The binder covers a surface of a Flavobacteriaceae DUF6922 domain-containing protein where two patches lie side by side. One is a cluster of aromatic side chains, and the other centres on an arginine beside the loop at the target's C-terminal end. The binder is a helical miniprotein of 94 residues.

Target sequence: MKKTVNILEKIPNYVFWDLDVTKLNIHKDSDVIISRILMFSDFSNYSDNILFLESLYTEETIKRVIIASTERISDEICSLTSKRYNTPIKSKFNKYVYL

Starting binder sequence: MSESEKEYYRREIRAILKKLSEGSEEMKREGERIIALVRERLRENGFPELADALEDVPLEEVEEVLAEYLSEEIGDLVLDAMYQNFPKVIKKLN

Backbone model:
Amino acid sequence: MKKTVNILEKIPNYVFWDLDVTKLNIHKDSDVIISRILMFSDFSNYSDNILFLESLYTEETIKRVIIASTERISDEICSLTSKRYNTPIKSKFNKYVYL
Amino acid sequence: MSESEKEYYRREIRAILKKLSEGSEEMKREGERIIALVRERLRENGFPELADALEDVPLEEVEEVLAEYLSEEIGDLVLDAMYQNFPKVIKKLN
């Protein structure tokens, strides 16, 4: 019989480690979905992850969310996304001195 | 700092440490390394007594120790230090 698959269930469990994925809505929860996928990205998976996000959301939506996000998205990913969308994105880690 | 800001830091720290302490032995060891980094950052940024207070504290008790000292500065230091490695740990070991 035909099954409706939640596309978010294809995302590895660690991305939504503190959330019930079955309760996430792609349209209503775009801020957390975009932020968490980017937070769990690194150089090795960024291309796959950003293309997945672009299959669901416009560039404008992704930009707006990462710029406003309070999630600690790495400086690497902020830099990659800034370059991709030609838009400044501030570090999520820049409040204090790191030595 | 408002009580709502303090509760934000406490909830975030507690959730991370709970996930680490309930995990495999390897995840628990990575949690101990995360706390070691937290302690290092606290020392570097003027909180050596708090860093010492966290020595040998079980992961599930760390938030309770931190709660007495929380400020915006300490909360951000702790979360920034945790988030240096927590996503990598969960990705690798979850």
């Amino acid at each position: 019989m035909k099954k409706t698959v939640n596309i978010l269930e294809k995302i590895p469990n660690y991305v939504f480690w503190d959330l019930d994925v079955t309760k996430l809505n792609i349209h209503k929860d775009s801020d957390v979905i975009i932020s968490r996928i980017l937070m769990f990205s690194d150089f090795s998976n960024y291309s796959d992850n950003i293309l997945f996000l672009e299959s669901l959301y416009t560039e404008e939506t992704i930009k707006r969310v990462i710029i406003a996000s309070t999630e600690r998205i790495s400086d690497e990913i902020c830099s990659l996304t800034s370059k991709r969308y030609n838009t400044p994105i501030k570090s999520k880690f820049n409040k204090y001195v790191y030595l | 700092m408002s009580e709502s800001e303090k509760e934000y830091y406490r909830r975030e720290i507690r959730a991370i440490l709970k996930k680490l302490s309930e995990g495999s032995e390897e995840m628990k060891r990575e949690g101990e390394r995360i706390i070691a980094l937290v302690r290092e950052r606290l020392r570097e940024n003027g909180f050596p007594e708090l860093a010492d207070a966290l020595e040998d504290v079980p992961l599930e008790e760390v938030e309770e120790v931190l709660a007495e000292y929380l400020s915006e500065e300490i909360g951000d230091l702790v979360l920034d230090a945790m988030y240096q490695n927590f996503p990598k740990v969960i990705k690798k070991l979850n």

At the start, A15, I16 and K19 of binder helix 1 gather around target W17, and helix 5 supplies the rest of the interface. Its F86, P87, I90 and K91 meet the target's aromatic cluster of Y14, W17 and F40, while its D76, L79, D80 and Y83 surround target R72. All structures and effects described here come from computation, not from experiment. Each mutant carries one or more swaps in the binder and is compared with the working design, the best sequence up to that point.

## Mutant 1

E44Q+E73S+F86I+K91Q is predicted to weaken binding greatly. In the starting design, F86 lies against target W17, and K91 touches target Y14 while forming a salt bridge with target D42. Binder E44 and E73 have no steady partners. The mutant cannot be placed reliably on the target, so the loss of an aromatic ring and a charge pair is only a possible explanation.

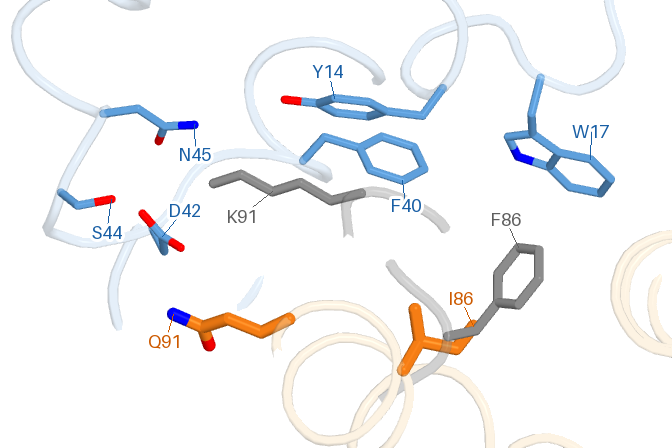
K91Q and F86I overlaid on the earlier pose near target Y14, W17 and D42, with old side chains gray, new ones orange and target residues blue. Throughout, dashed lines are the polar contacts of just the one model drawn; a bond that most other predictions lack is treated as absent in the text.

## Mutant 2

I90L is predicted to strengthen binding, and it enters the working design. Isoleucine at this helix 5 position contacts target Y14, W17 and F40, whereas leucine contacts W17 and F40. Elsewhere, binder N45 gains a contact with target Y96. Leucine is the same size as isoleucine but branches farther from the backbone, which may suit both the helix and the aromatic cluster.

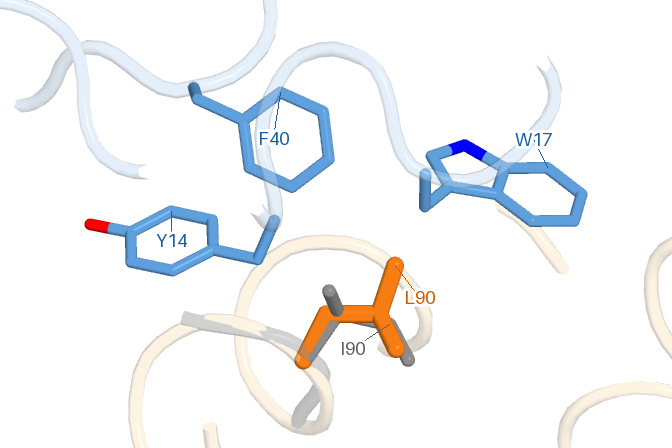
I90L beside target Y14, W17 and F40.

## Mutant 3

N45S+L77F+D80W+K91L is predicted to be strongly deleterious. The swaps remove the binder's charges from two salt bridges, D80 with target R72 and K91 with target D42. They also alter binder N45 and L77, which rest on target Y96. No dependable model of the complex emerges, and the effect cannot be assigned to one swap.

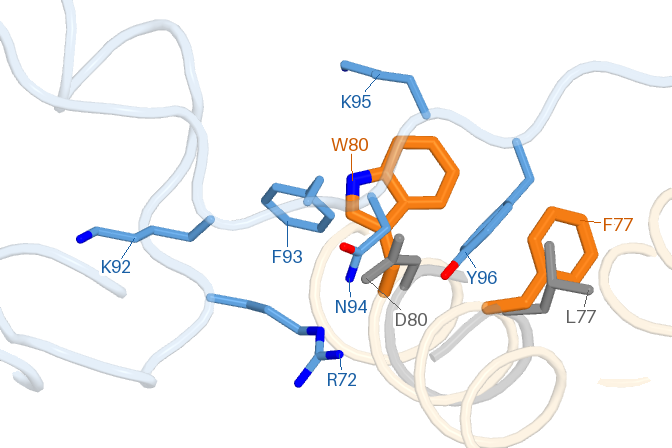
D80W and L77F superimposed on the earlier pose, with target R72, F93, N94 and Y96.

## Mutant 4

For L79I+Y83R+F86M, the prediction is much weaker binding. All three sites lie on helix 5, where L79 meets target R72, Y83 meets target M39, R72 and F93, and F86 meets target W17. The mutant's placement is uncertain, but an arginine at position 83 would bring a positive charge close to target R72 and could repel it.

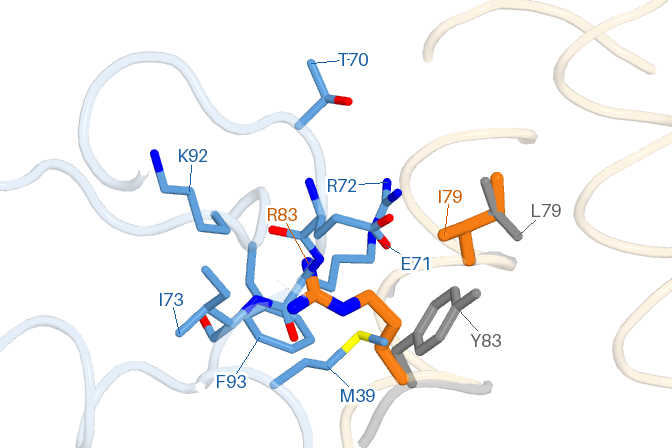
Y83R and L79I laid over the earlier pose, near target M39, R72 and F93.

## Mutant 5

The single swap F86Y is predicted to weaken binding sharply. Tyrosine adds only a hydroxyl to the ring that rests against target W17, yet the binder no longer has a well-defined position. The site may lack room for the hydroxyl, or a hydrogen-bond partner to offset the cost of burying it.

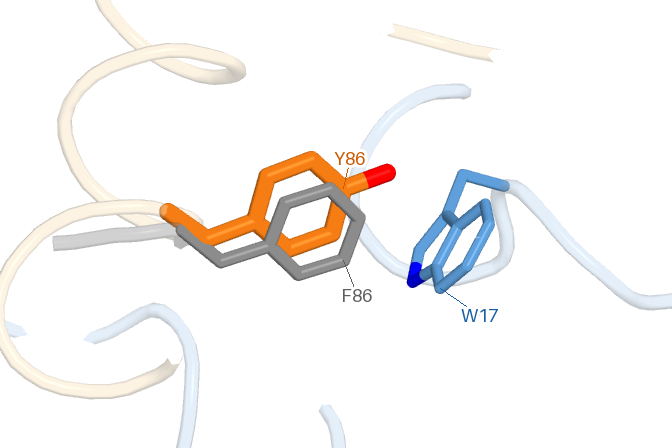
F86Y next to target W17.

## Mutant 6

Y83A is predicted to be highly deleterious. The tyrosine spans target M39, R72 and F93, a reach that a methyl group cannot match, and the mutant yields no reliable complex. Because this swap stands alone, it suggests that the large side chain at position 83 anchors the interface.

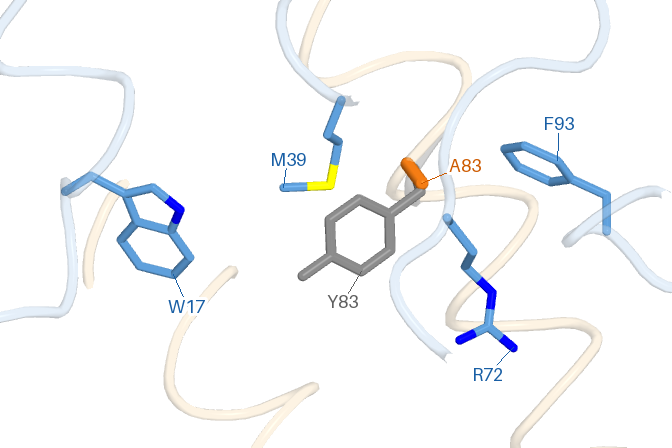
Y83A overlaid on the earlier pose, with target W17, M39, R72 and F93.

## Mutant 7

A15Y+E73H+L77I+F86W is predicted to weaken binding substantially. Binder A15 and F86 both touch target W17, while E73 and L77 touch target Y96. Enlarging two neighbours of the same tryptophan may crowd it, although there is no trustworthy bound structure to confirm this.

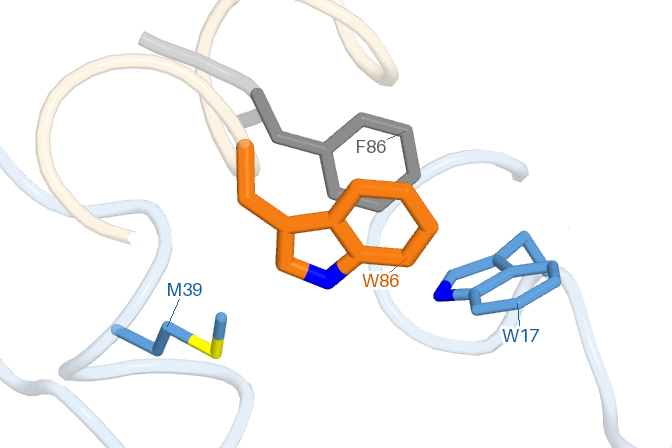
F86W near target W17 and M39.

## Mutant 8

With Y8F+L77F+L79V+F86L, binding is predicted to be far weaker. In the working design, Y8 of helix 1 only grazes target R72, while L77, L79 and F86 lie against target Y96, R72 and W17, respectively. The new contacts cannot be established. Isoleucine, methionine, tyrosine, tryptophan and leucine at position 86 have now all appeared in poorly performing mutants, though only tyrosine has been tested alone.

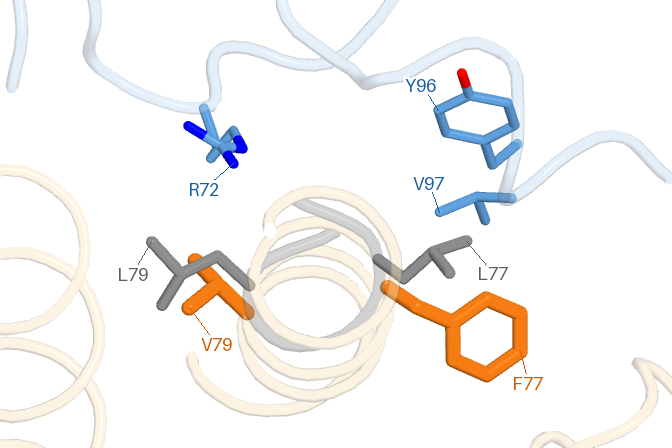
L77F and L79V with target R72, Y96 and V97.

## Mutant 9

Y8N+N45L+D76Y+P87I is predicted to have a large deleterious effect. Binder Y76 lies against target R72, K95 and Y96 but cannot form the salt bridge that D76 makes with R72. Binder N8 and L45 have no steady contacts, and I87 touches target F40 as proline does.

Although binder E72 gains bonds to target K95 and Y96, L77 leaves target Y96, Y83 leaves target F93, and D80 loses its hydrogen bond to the backbone of target N94. The new contacts appear to come at the expense of more useful ones.

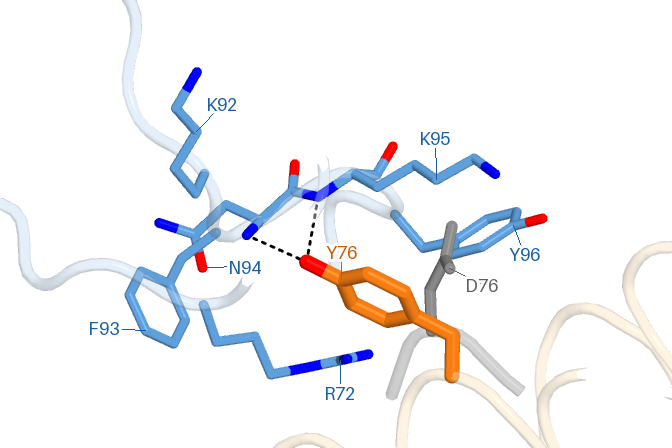
D76Y among target R72, N94, K95 and Y96.

## Mutant 10

D76N+L77I+Q84L is predicted to be beneficial, and all three helix 5 swaps are carried forward. N76 replaces the salt bridge to target R72 with a hydrogen bond and still touches target N94, so a charge here seems dispensable. I77 keeps the contact with target Y96. L84 packs against target F93, which glutamine only brushes. This added nonpolar contact is a plausible source of the gain, but no mutant isolates it.

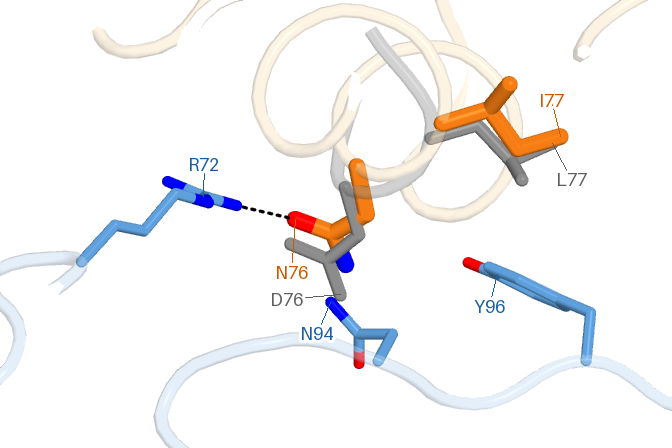
D76N and L77I beside target R72, N94 and Y96.

## Mutant 11

R41K+E73Q+N76T+Y83L is predicted to weaken binding. Binder L83 retains target R72 but loses M39 and F93. The same arginine also loses its hydrogen bond from binder position 76 and its contact with binder L79. New packing, including K41 on target V97 and Q73 on target Y96, apparently does not compensate.

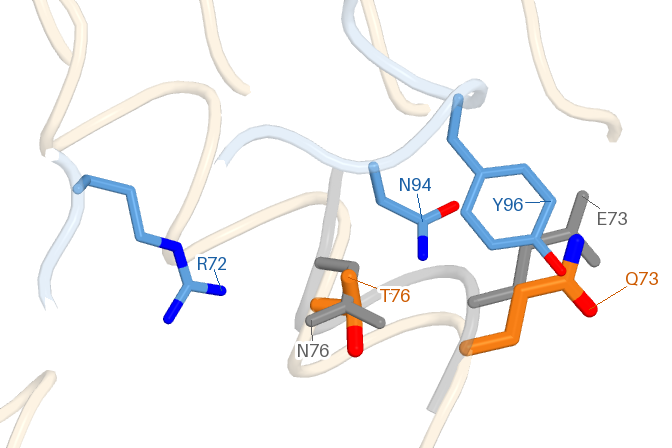
N76T and E73Q near target R72, N94 and Y96.

## Mutant 12

The combination R41K+L79D+Y83F is predicted to be strongly deleterious. Binder D79 forms a new salt bridge with target R72, and K41 reaches target V97. However, F83 lacks the tyrosine's contact with target F93, and N76 no longer hydrogen-bonds to target R72. That arginine already pairs with binder D80, so it may be better served by leucine packing than by a second carboxylate.

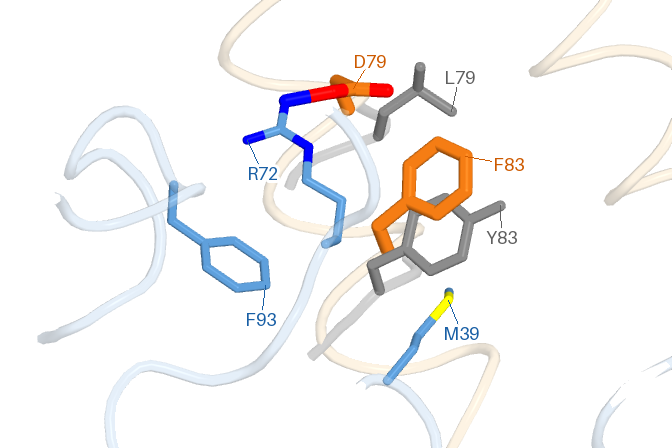
Y83F and L79D with target M39, R72 and F93.

## Mutant 13

A15I+E73Q+L84I+K91R is predicted to weaken binding greatly. Before the swaps, A15 contacts target W17, E73 grazes target Y96, L84 contacts target F93, and K91 engages target Y14 and D42. Afterward the binder cannot be positioned with confidence. Extra bulk beside the tryptophan is one possible cause, but the contacts leave the question open.

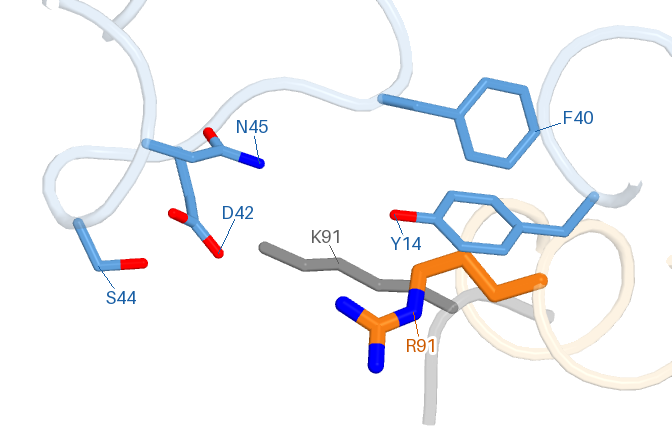
K91R superimposed on the earlier pose, near target Y14, D42 and S44.

## Mutant 14

D80G alone is predicted to make binding much weaker. The aspartate forms a salt bridge with target R72, rests on target F93, and hydrogen-bonds to both the backbone and side chain of target N94. Glycine keeps only glancing contacts, and binder N45, N76 and L79 lose packing as well. D80 therefore appears to organise this region, although glycine may also destabilise helix 5.

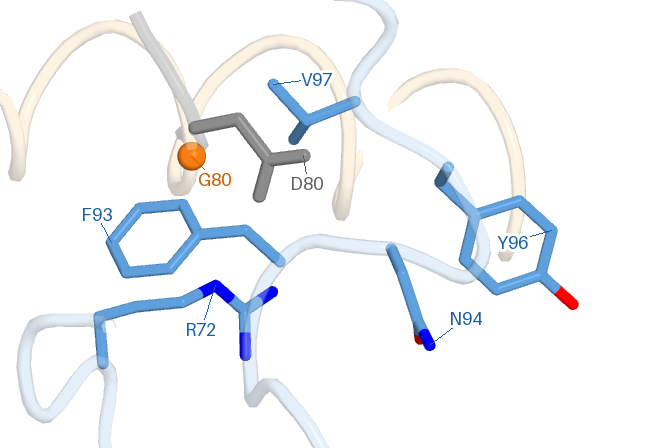
D80G facing target R72, F93 and N94.

## Mutant 15

K19Y+K28R+R41A+A81I is predicted to strengthen binding, and this mutant becomes the working design. Y19 takes over the lysine's contact with target W17, now with an aromatic ring. On helix 5, I81 reaches target Y98, whereas alanine has no steady partner. On helix 2, R28 makes no lasting contact and A41 only skims target V97 and Y98.

Binder E44 and N45 also gain contacts with target L99 and V97, respectively, and D80 adds a hydrogen bond to target Y98. Closer engagement of the target's tail may explain the result, but the swaps' shares are unknown.

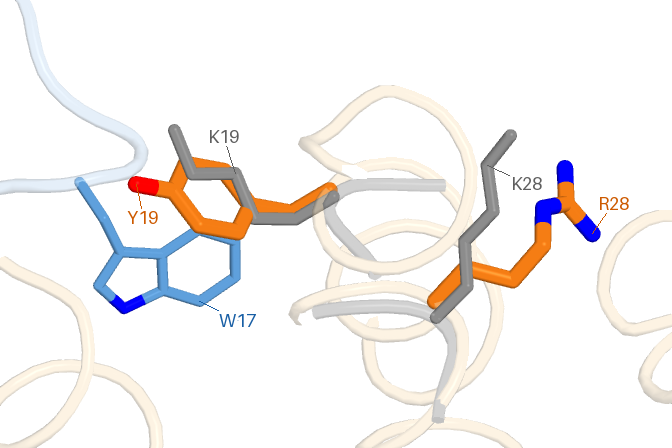
K19Y and K28R, shown with target W17.

## Mutant 16

A15G+N76L+L90F is predicted to be highly deleterious. Binder G15 scarcely reaches target W17, and L76 gives up the hydrogen bond to target R72. F90 touches target Y14, W17 and F40, as L90 does in the working design. Binder E44 and N45 lose their hold on the target's tail, and binder E12 comes near the like charge of target D18. Several of these changes probably contribute.

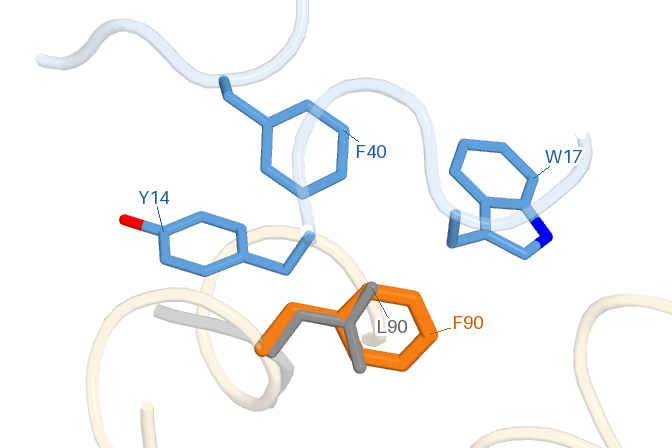
L90F against target Y14, W17 and F40.

## The resulting design

The best design is mutant 15, which carries K19Y+K28R+R41A+D76N+L77I+A81I+Q84L+I90L relative to the start. It is predicted to bind far more strongly than the starting design, and its interface is modelled with confidence.

Final binder sequence: MSESEKEYYRREIRAILKYLSEGSEEMRREGERIIALVREALRENGFPELADALEDVPLEEVEEVLAEYLSEEIGNIVLDIMYLNFPKVLKKLN

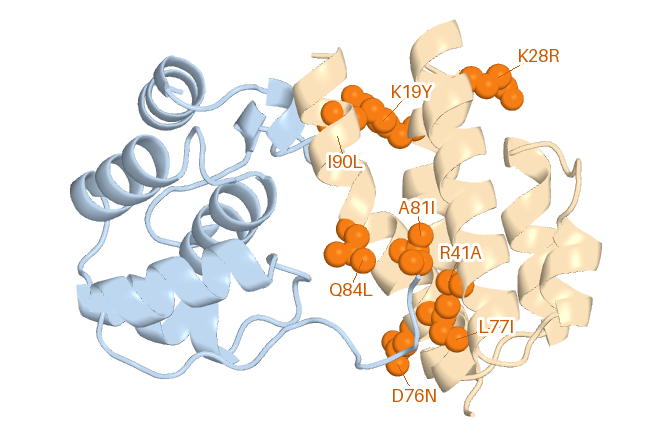
The final complex, with the target pale blue, the binder pale orange and side chains that differ from the start as orange spheres.

The predictions favor an interface carried by binder helix 5. Single swaps give the clearest evidence: aspartate at 80 for target R72 and N94, tyrosine at 83 across target M39, R72 and F93, phenylalanine at 86 against target W17, and leucine at 90 in the aromatic cluster.

Combined swaps lend more tentative support to a hydrogen-bonding asparagine at 76 and to aliphatic side chains at 77, 79, 81 and 84, facing target Y96, R72, Y98 and F93, respectively. They are also consistent with keeping binder A15 and Y19 beside target W17, and K91 paired with target D42.

The predictions argue against cutting back the side chains at 80 or 83 and against adding even a hydroxyl at 86. They also disfavor gaining a salt bridge at the cost of the existing packing and hydrogen bonds around target R72 and F93.